User: The target is a TRASH domain-containing protein from Thermoproteota, possibly just one domain of it: MVRNKRYKCIVCGRMFPEGQGIVLQRGGVTLTFHSKACAVKFFRLMVETIDEGEFKKVARSLVKEFEEALKRREKRKQI

The starting minibinder has 91 residues: SMLAIMAEILLAILKAANRSGKYKKEIDKADRMLHEEPEKLIETFMMLAKLGIKVLEHDLADPDSDDSEEEKENKRIVIKLLKRMIKILKQ

Backbone model:
Amino acid sequence: MVRNKRYKCIVCGRMFPEGQGIVLQRGGVTLTFHSKACAVKFFRLMVETIDEGEFKKVARSLVKEFEEALKRREKRKQI
Amino acid sequence: SMLAIMAEILLAILKAANRSGKYKKEIDKADRMLHEEPEKLIETFMMLAKLGIKVLEHDLADPDSDDSEEEKENKRIVIKLLKRMIKILKQ
């Protein structure tokens, strides 16, 4: 369904029409920024909220999970 | 995943900040990798972080910019954070 949709910026609350600003949808999360400046501010605050040790653990955990998943798929094909 | 969301936000920032078009090919490559090669997420994020430093530094150097002081400071902070994230991922 195509609509003339408007979004509200999650950083400043300013409304903007679809096709302007930045709209991101991934993994059930929707992020809406009316401008580059708001997206930069959000990114800064998001990264500053994440503890450095937590970021490192998440990144290393993802690498390990993908490596294990690939190994399981390879073994199943050999059966 | 959190890293994938961070990569999407960073990619969107770089597209908007690349006003001159100087980094379009690099941004397009990162865009394809992020969406077509999800198994390479760490590599893609490293590419985006390194590219982000270049793009934001170029953007800050633009004499025609109408950025506020707060907007410039946020960009400087993001550059510092990207450098830290690269260091963390290299171990």
């Amino acid at each position: 369904m195509v609509r003339n949709k408007r979004y509200k910026c999650i950083v400043c609350g300013r409304m903007f029409p679809e096709g302007q600003g930045i709209v991101l949808q991934r993994g059930g999360v929707t992020l809406t920024f009316h401008s580059k400046a708001c997206a930069v501010k959000f990114f800064r605050l998001m990264v500053e909220t994440i503890d450095e040790g937590e970021f490192k653990k998440v990144a290393r955990s993802l690498v390990k999970e993908f490596e294990e998943a690939l190994k399981r798929r390879e073994k199943r094909k050999q059966i | 995943s959190m890293l994938a969301i961070m990569a999407e936000i960073l990619l969107a920032i770089l597209k908007a900040a690349n006003r001159s078009g100087k980094y379009k090919k690099e941004i397009d490559k990162a865009d394809r990798m992020l969406h077509e090669e999800p198994e390479k997420l760490i590599e893609t994020f490293m590419m985006l972080a390194k590219l982000g430093i270049k793009v934001l530094e170029h953007d800050l150097a633009d004499p025609d910019s109408d950025d506020s002081e707060e907007e410039k400071e946020n960009k400087r902070i993001v550059i510092k954070l990207l450098k830290r994230m690269i260091k963390i991922l290299k171990q």

Where do they meet?

Reply: Mainly the binder's first and fourth helices cover a hydrophobic target surface that includes Leu24, Phe43, Met46, Val47 and Phe55, bordered by charged residues such as Arg26, Lys36, Lys41 and Arg44. Every structure and effect on binding here is computed rather than measured.

User: If the first trial changes binder serine 1 to leucine and glutamate 8 to methionine, does it hold on any differently?

Reply: Yes, its predicted hold weakens. Originally, Ser1 touches target Leu62, and Glu8 in the first helix forms a salt bridge with target Arg26. The variant cannot be placed reliably. Losing the charge pair may matter, but neither change is tested alone. The start remains the incumbent, the best design so far.

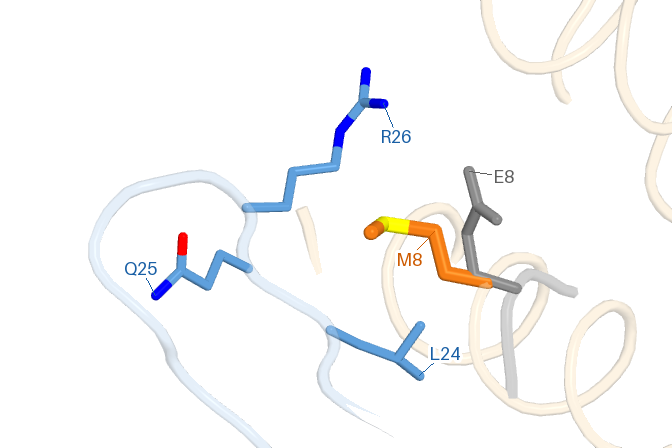
Binder glutamate 8 to methionine, with the old side chain gray, the new one orange, and target Leu24, Gln25 and Arg26 blue. The close-ups each come from a single predicted structure, whose polar contacts are dashed; only those that persist from model to model count as bonds in the text.

User: After changing isoleucine 77 to valine, does binding go down?

Reply: No, predicted binding stays about level. Both side chains rest against target Arg44 from the fourth helix, so the extra carbon seems dispensable. The incumbent keeps isoleucine.

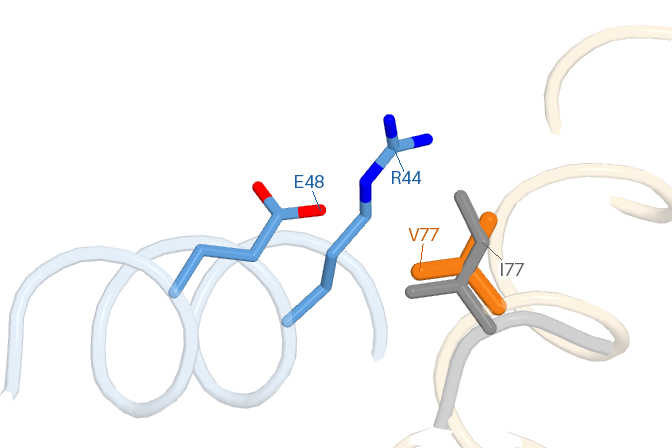
Binder isoleucine 77 to valine, with target Arg44 and Glu48.

User: Is the isoleucine 42 to valine variant worse than the incumbent?

Reply: No, it is predicted to be far better, and becomes the incumbent. In the third helix, Ile42 touches target Ala59 and Val63, while valine here keeps only Ala59. A smaller side chain may let the helices settle together, though the contacts alone don't explain so large a gain.

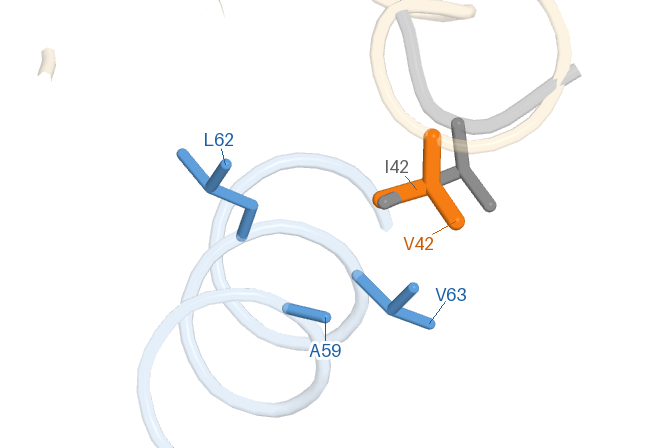
Binder isoleucine 42 to valine, with target Ala59, Leu62 and Val63.

User: With alanine 4 to glycine and alanine 12 to valine, does the hold differ?

Reply: Yes, the modelled hold is far weaker, so both alanines stay. Ala4 lies against target Arg26, which glycine hardly reaches. Ala12 meets target Ile22 and Leu24, while valine retains only Ile22. Binder Glu8 picks up Leu24, but Asp59 loses its salt bridge to target Lys36. Both replacements suit helices less well than alanine, which may unsettle the first helix.

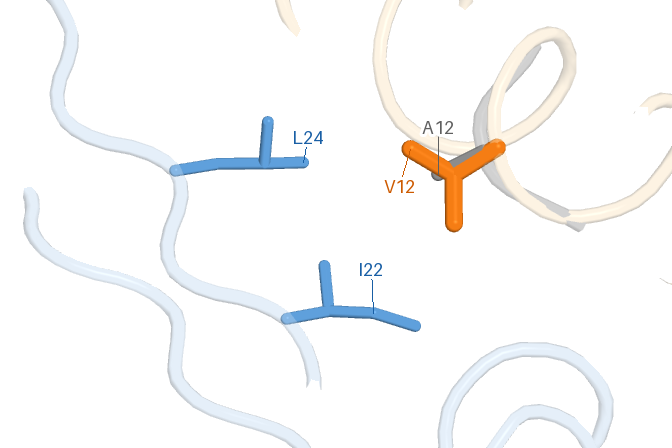
Binder alanine 12 to valine, with target Ile22 and Leu24.

User: Does binding drop after leucine 34 to aspartate and valine 42 to methionine?

Reply: Yes, predicted binding drops sharply, and the incumbent stands. Leu34 in the second helix only grazes target Arg26, and Val42 touches target Ala59, but the variant has no dependable bound arrangement. Methionine may crowd that spot, or aspartate may destabilize its own helix.

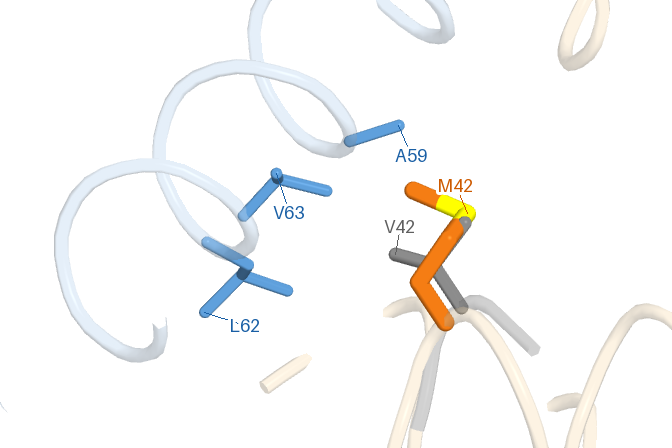
Binder valine 42 to methionine, with target Ala59, Leu62 and Val63.

User: Does asparagine 74 to glutamine make a weaker binder than the incumbent?

Reply: Yes, it is predicted to be weaker, so asparagine stays. Glutamine preserves the hydrogen bond from the fourth helix to target Arg44 and adds packing there, while binder Val42 gains target Leu62. However, binder Met6 loses target Phe55, and Glu70 loses its salt bridge to target Lys41. The longer side chain may shift the wider interface.

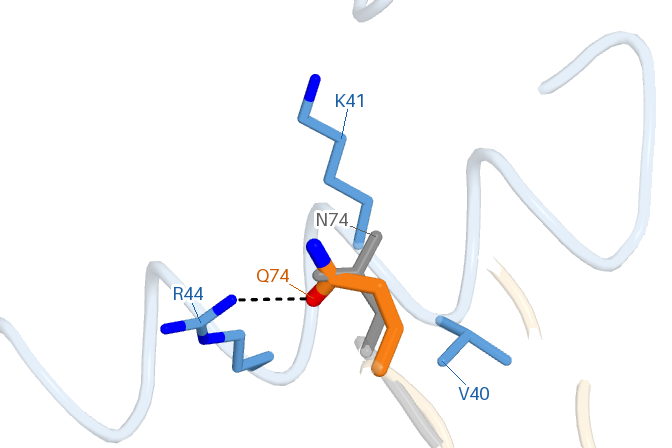
Binder asparagine 74 to glutamine, with target Val40, Lys41 and Arg44.

User: If we change methionine 6 to leucine and isoleucine 88 to glutamate, is the grip any different?

Reply: Yes, the computed grip is much weaker, and neither change is kept. Met6 touches target Met46, Ile50 and Phe55, whereas leucine meets Phe43, Met46 and Val47. Ile88 spans target Glu52, Phe55 and Lys56, but glutamate keeps only Phe55, perhaps repelled by Glu52. Binder Ile5 gains target Met46, while binder Leu3, Ala4 and Ile9 lose contacts, suggesting a displaced first helix.

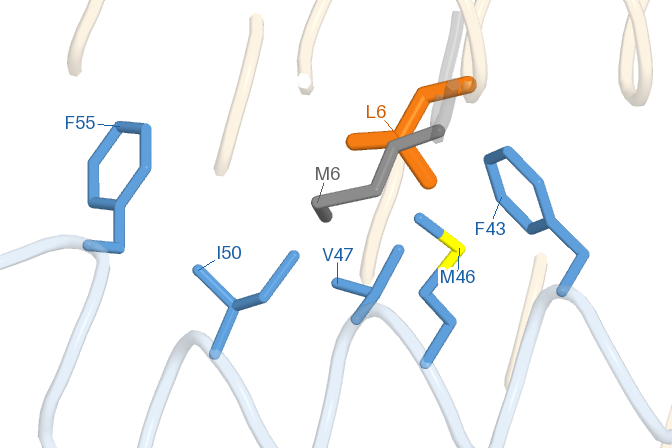
Binder methionine 6 to leucine, with target Phe43, Met46, Val47, Ile50 and Phe55.

User: After valine 78 to phenylalanine and methionine 85 to leucine, does binding fall?

Reply: Yes, it falls steeply in the prediction, leaving the incumbent in place. Along the fourth helix, Val78 sits against target Phe43 and Arg44, and Met85 against Val47 and Phe55. The variant's placement is uncertain. An aromatic ring may not fit the valine's space, though leucine could also contribute.

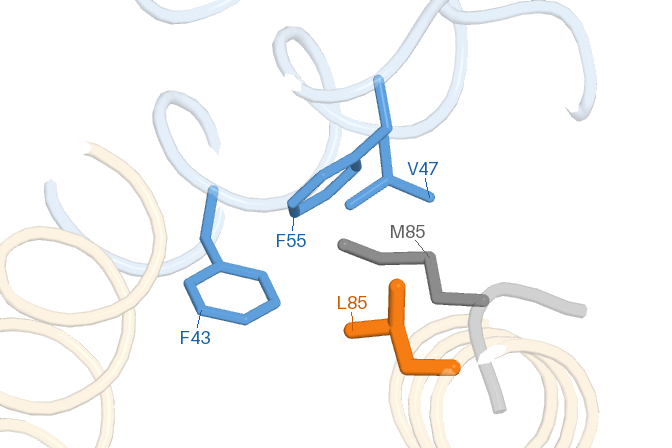
Binder methionine 85 to leucine, with target Phe43, Val47 and Phe55.

User: Is the variant with leucine 3 to isoleucine and methionine 85 to glutamine worse than the incumbent?

Reply: No, its predicted binding is better, and both changes join Val42 in the new incumbent. Leu3 touches target Phe55 and Leu62, and isoleucine adds Val58 and Ala59. Gln85 retains methionine's contacts with target Val47 and Phe55, while binder Phe45 also reaches Phe55. Isoleucine's branching may fit this hydrophobic patch more closely, but the trial cannot credit either change alone.

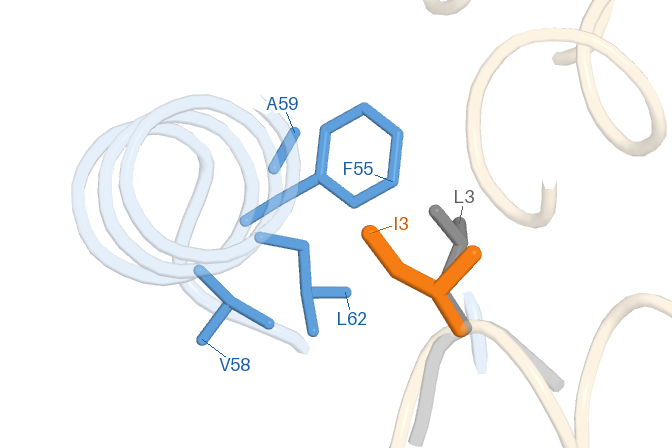
Binder leucine 3 to isoleucine, with target Phe55, Val58, Ala59 and Leu62.

User: Does the binder hold on differently with leucine 10 to methionine?

Reply: Not really, the expected hold is about the same. Either residue contacts target Phe43 from the first helix, suggesting that similarly sized hydrophobic side chains serve equally here. Leucine stays.

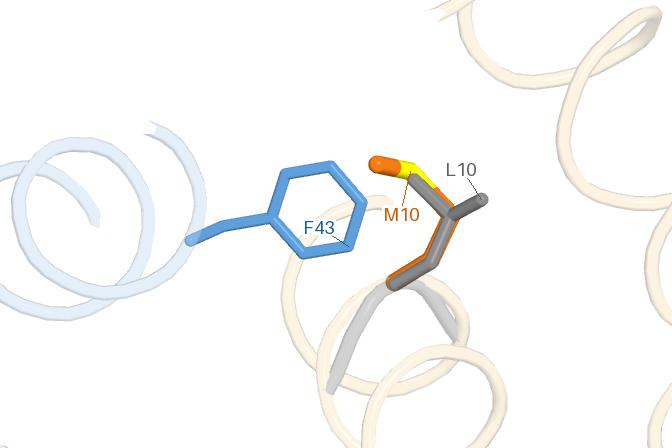
Binder leucine 10 to methionine, with target Phe43.

User: Does binding go down with asparagine 74 to aspartate and leucine 81 to glutamine?

Reply: Yes, computed binding declines, so neither is adopted. Asp74 still touches target Lys41 and replaces the hydrogen bond to Arg44 with a salt bridge and packing. Leu81 covers target Arg44, Val47 and Glu48, whereas glutamine keeps only Val47. Binder Ile77 gains Glu48, but Gln85 loses Val47. Lost hydrophobic packing may outweigh the new charge pair.

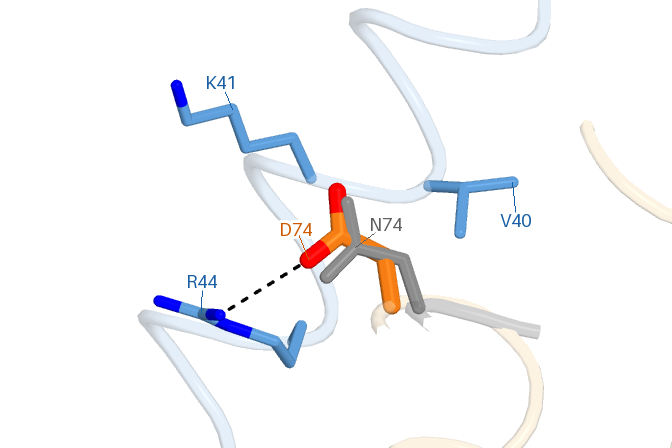
Binder asparagine 74 to aspartate, with target Val40, Lys41 and Arg44.

User: Is leucine 89 to phenylalanine worse for binding than the incumbent?

Reply: Yes, far worse in the prediction, and it is set aside. Leu89, near the end of the fourth helix, touches target Phe55, while phenylalanine finds no lasting partner. Binder Ile3 also loses target Val58 and Ala59, and Glu39 loses target Phe66. The ring may be too bulky to seat here.

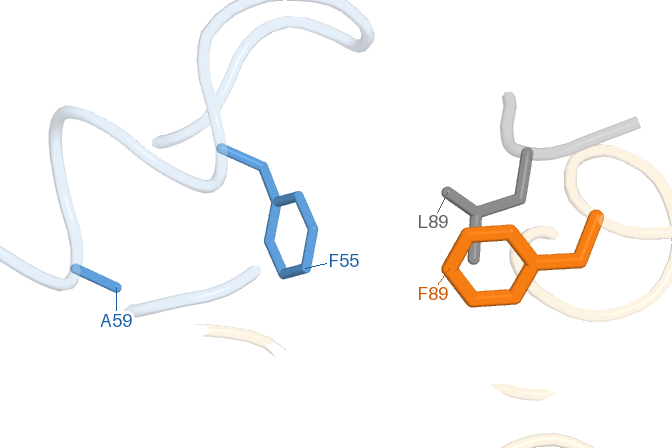
Binder leucine 89 to phenylalanine, with target Phe55 and Ala59.

User: If we change isoleucine 9 to tyrosine, does the hold differ?

Reply: Yes, the predicted hold is much poorer, so isoleucine remains. From the first helix, Ile9 nestles among target Leu24, Leu31, Phe42, Phe43 and Met46. Tyrosine keeps these, adds target Phe33 and Ala39, and hydrogen bonds to the backbone of Ala39 and Phe43. Yet binder Ile5, Met6 and Ala12 lose target Val29, Met46 and Ile22, respectively. The larger residue may gain its contacts by prying its neighbours away.

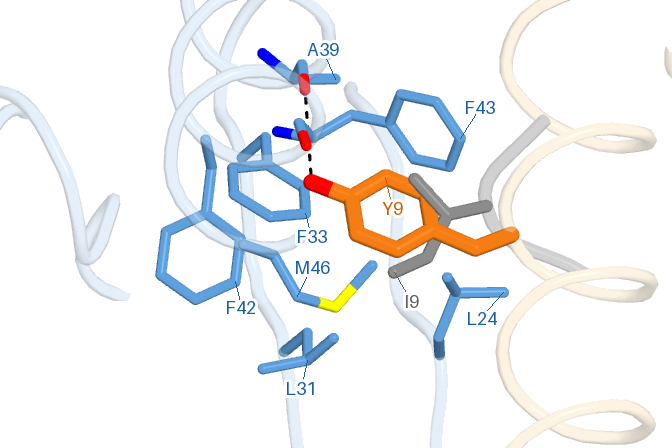
Binder isoleucine 9 to tyrosine, with target Leu24, Leu31, Phe33, Ala39, Phe42, Phe43 and Met46.

User: After leucine 89 to valine, does binding decrease?

Reply: Yes, modelled binding decreases, and leucine is retained. Both touch target Phe55, so the contacts don't explain the loss. Valine may fill the space less fully or support the helix less well.

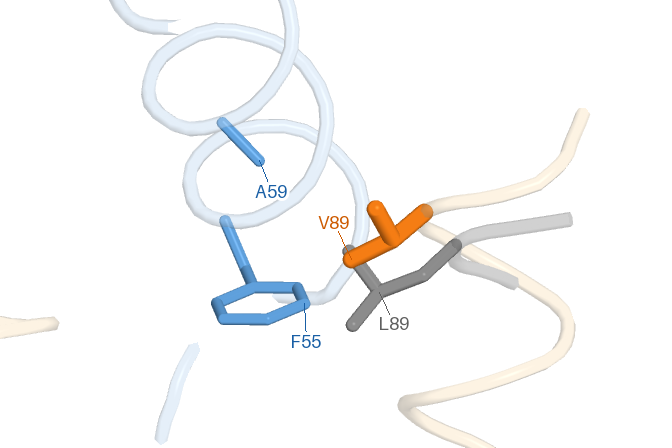
Binder leucine 89 to valine, with target Phe55 and Ala59.

User: Is the variant with leucine 34 to valine and valine 78 to tyrosine weaker than the incumbent?

Reply: Yes, it is predicted to be far weaker, and both changes are dropped. In the incumbent, Leu34 just brushes target Arg26, while Val78 rests on target Phe43 and Arg44. No trustworthy arrangement emerges for the variant. Crowding at position 78 would also fit the earlier phenylalanine result, although each ring comes with another change.

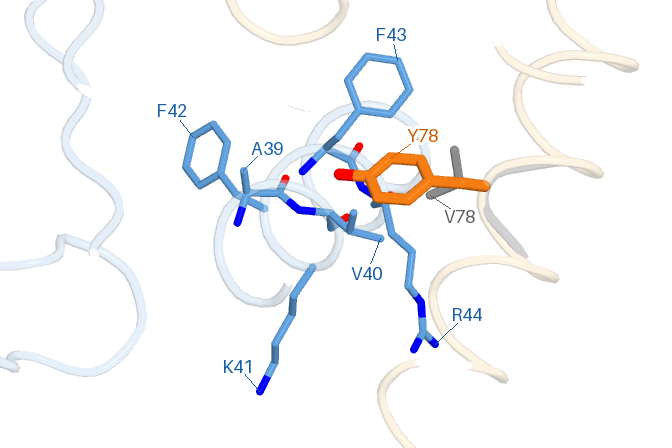
Binder valine 78 to tyrosine, overlaid on the earlier design's pose, with target Ala39, Val40, Lys41, Phe42, Phe43 and Arg44.

User: With leucine 41 to arginine, does the binder grip any differently?

Reply: Yes, its expected grip loosens, so the incumbent stays. Leu41 in the third helix scarcely reaches target Leu62. Arginine makes fuller contact but brings positive charge near target Arg26. Binder Glu8 loses its packing against Arg26, and Ile5 loses target Val29, consistent with repulsion disturbing that edge.

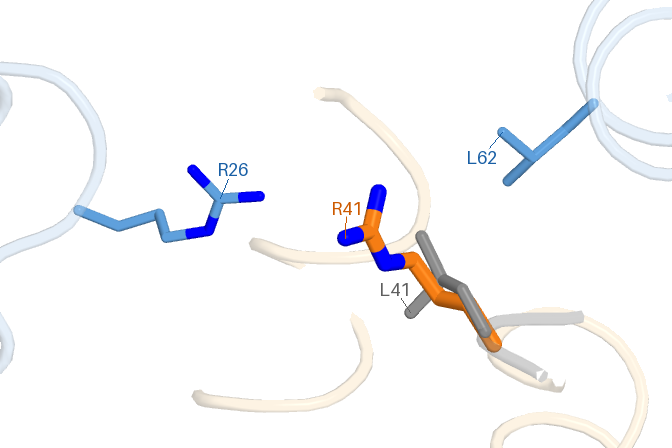
Binder leucine 41 to arginine, with target Arg26 and Leu62.

User: Which design comes out best overall?

Reply: The one combining isoleucine 42 to valine, leucine 3 to isoleucine and methionine 85 to glutamine. It is predicted to bind far better than the start, with a confidently modelled interface.

Its sequence is: SMIAIMAEILLAILKAANRSGKYKKEIDKADRMLHEEPEKLVETFMMLAKLGIKVLEHDLADPDSDDSEEEKENKRIVIKLLKRQIKILKQ

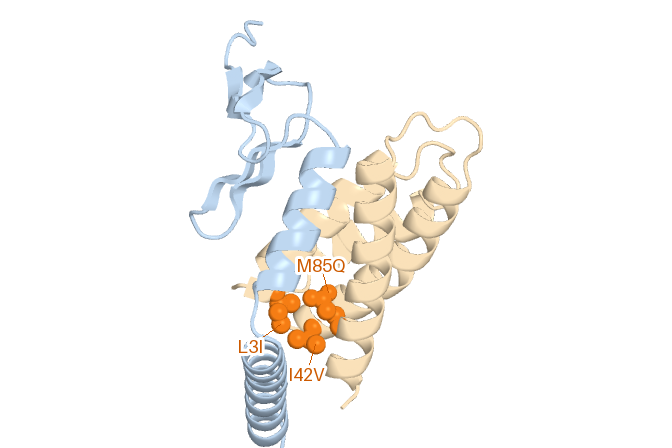
The whole final complex, with the target pale blue, the binder pale orange and side chains that differ from the start as orange spheres.

User: What does this target want from a binder?

Reply: The predictions favor closely fitted hydrophobic side chains. On the binder's first helix, that means Ile3 and Met6 beside target Phe55, Ile9 in the pocket around target Phe42 and Phe43, leucine or methionine at 10, and probably alanine at 4 and 12. On the third, valine at 42 gives the clearest gain from a single change. On the fourth, Val78, Leu81, Ile88 and Leu89 cover the stretch from target Phe43 to Phe55, with glutamine accommodated at 85.

Around the rim, the favored design keeps Asn74 hydrogen bonded to target Arg44, and pairs binder Glu8, Asp59, Glu70 and Arg84 with target Arg26, Lys36, Lys41 and Glu52, respectively.

The predictions argue against tyrosine at 9, arginine at 41, glutamine at 74, and either phenylalanine or valine at 89. Paired changes also cast doubt on aromatic rings at 78 and polar residues at 81 or 88. Above all, they favor side chains that fit without costing the rest of the interface its contacts.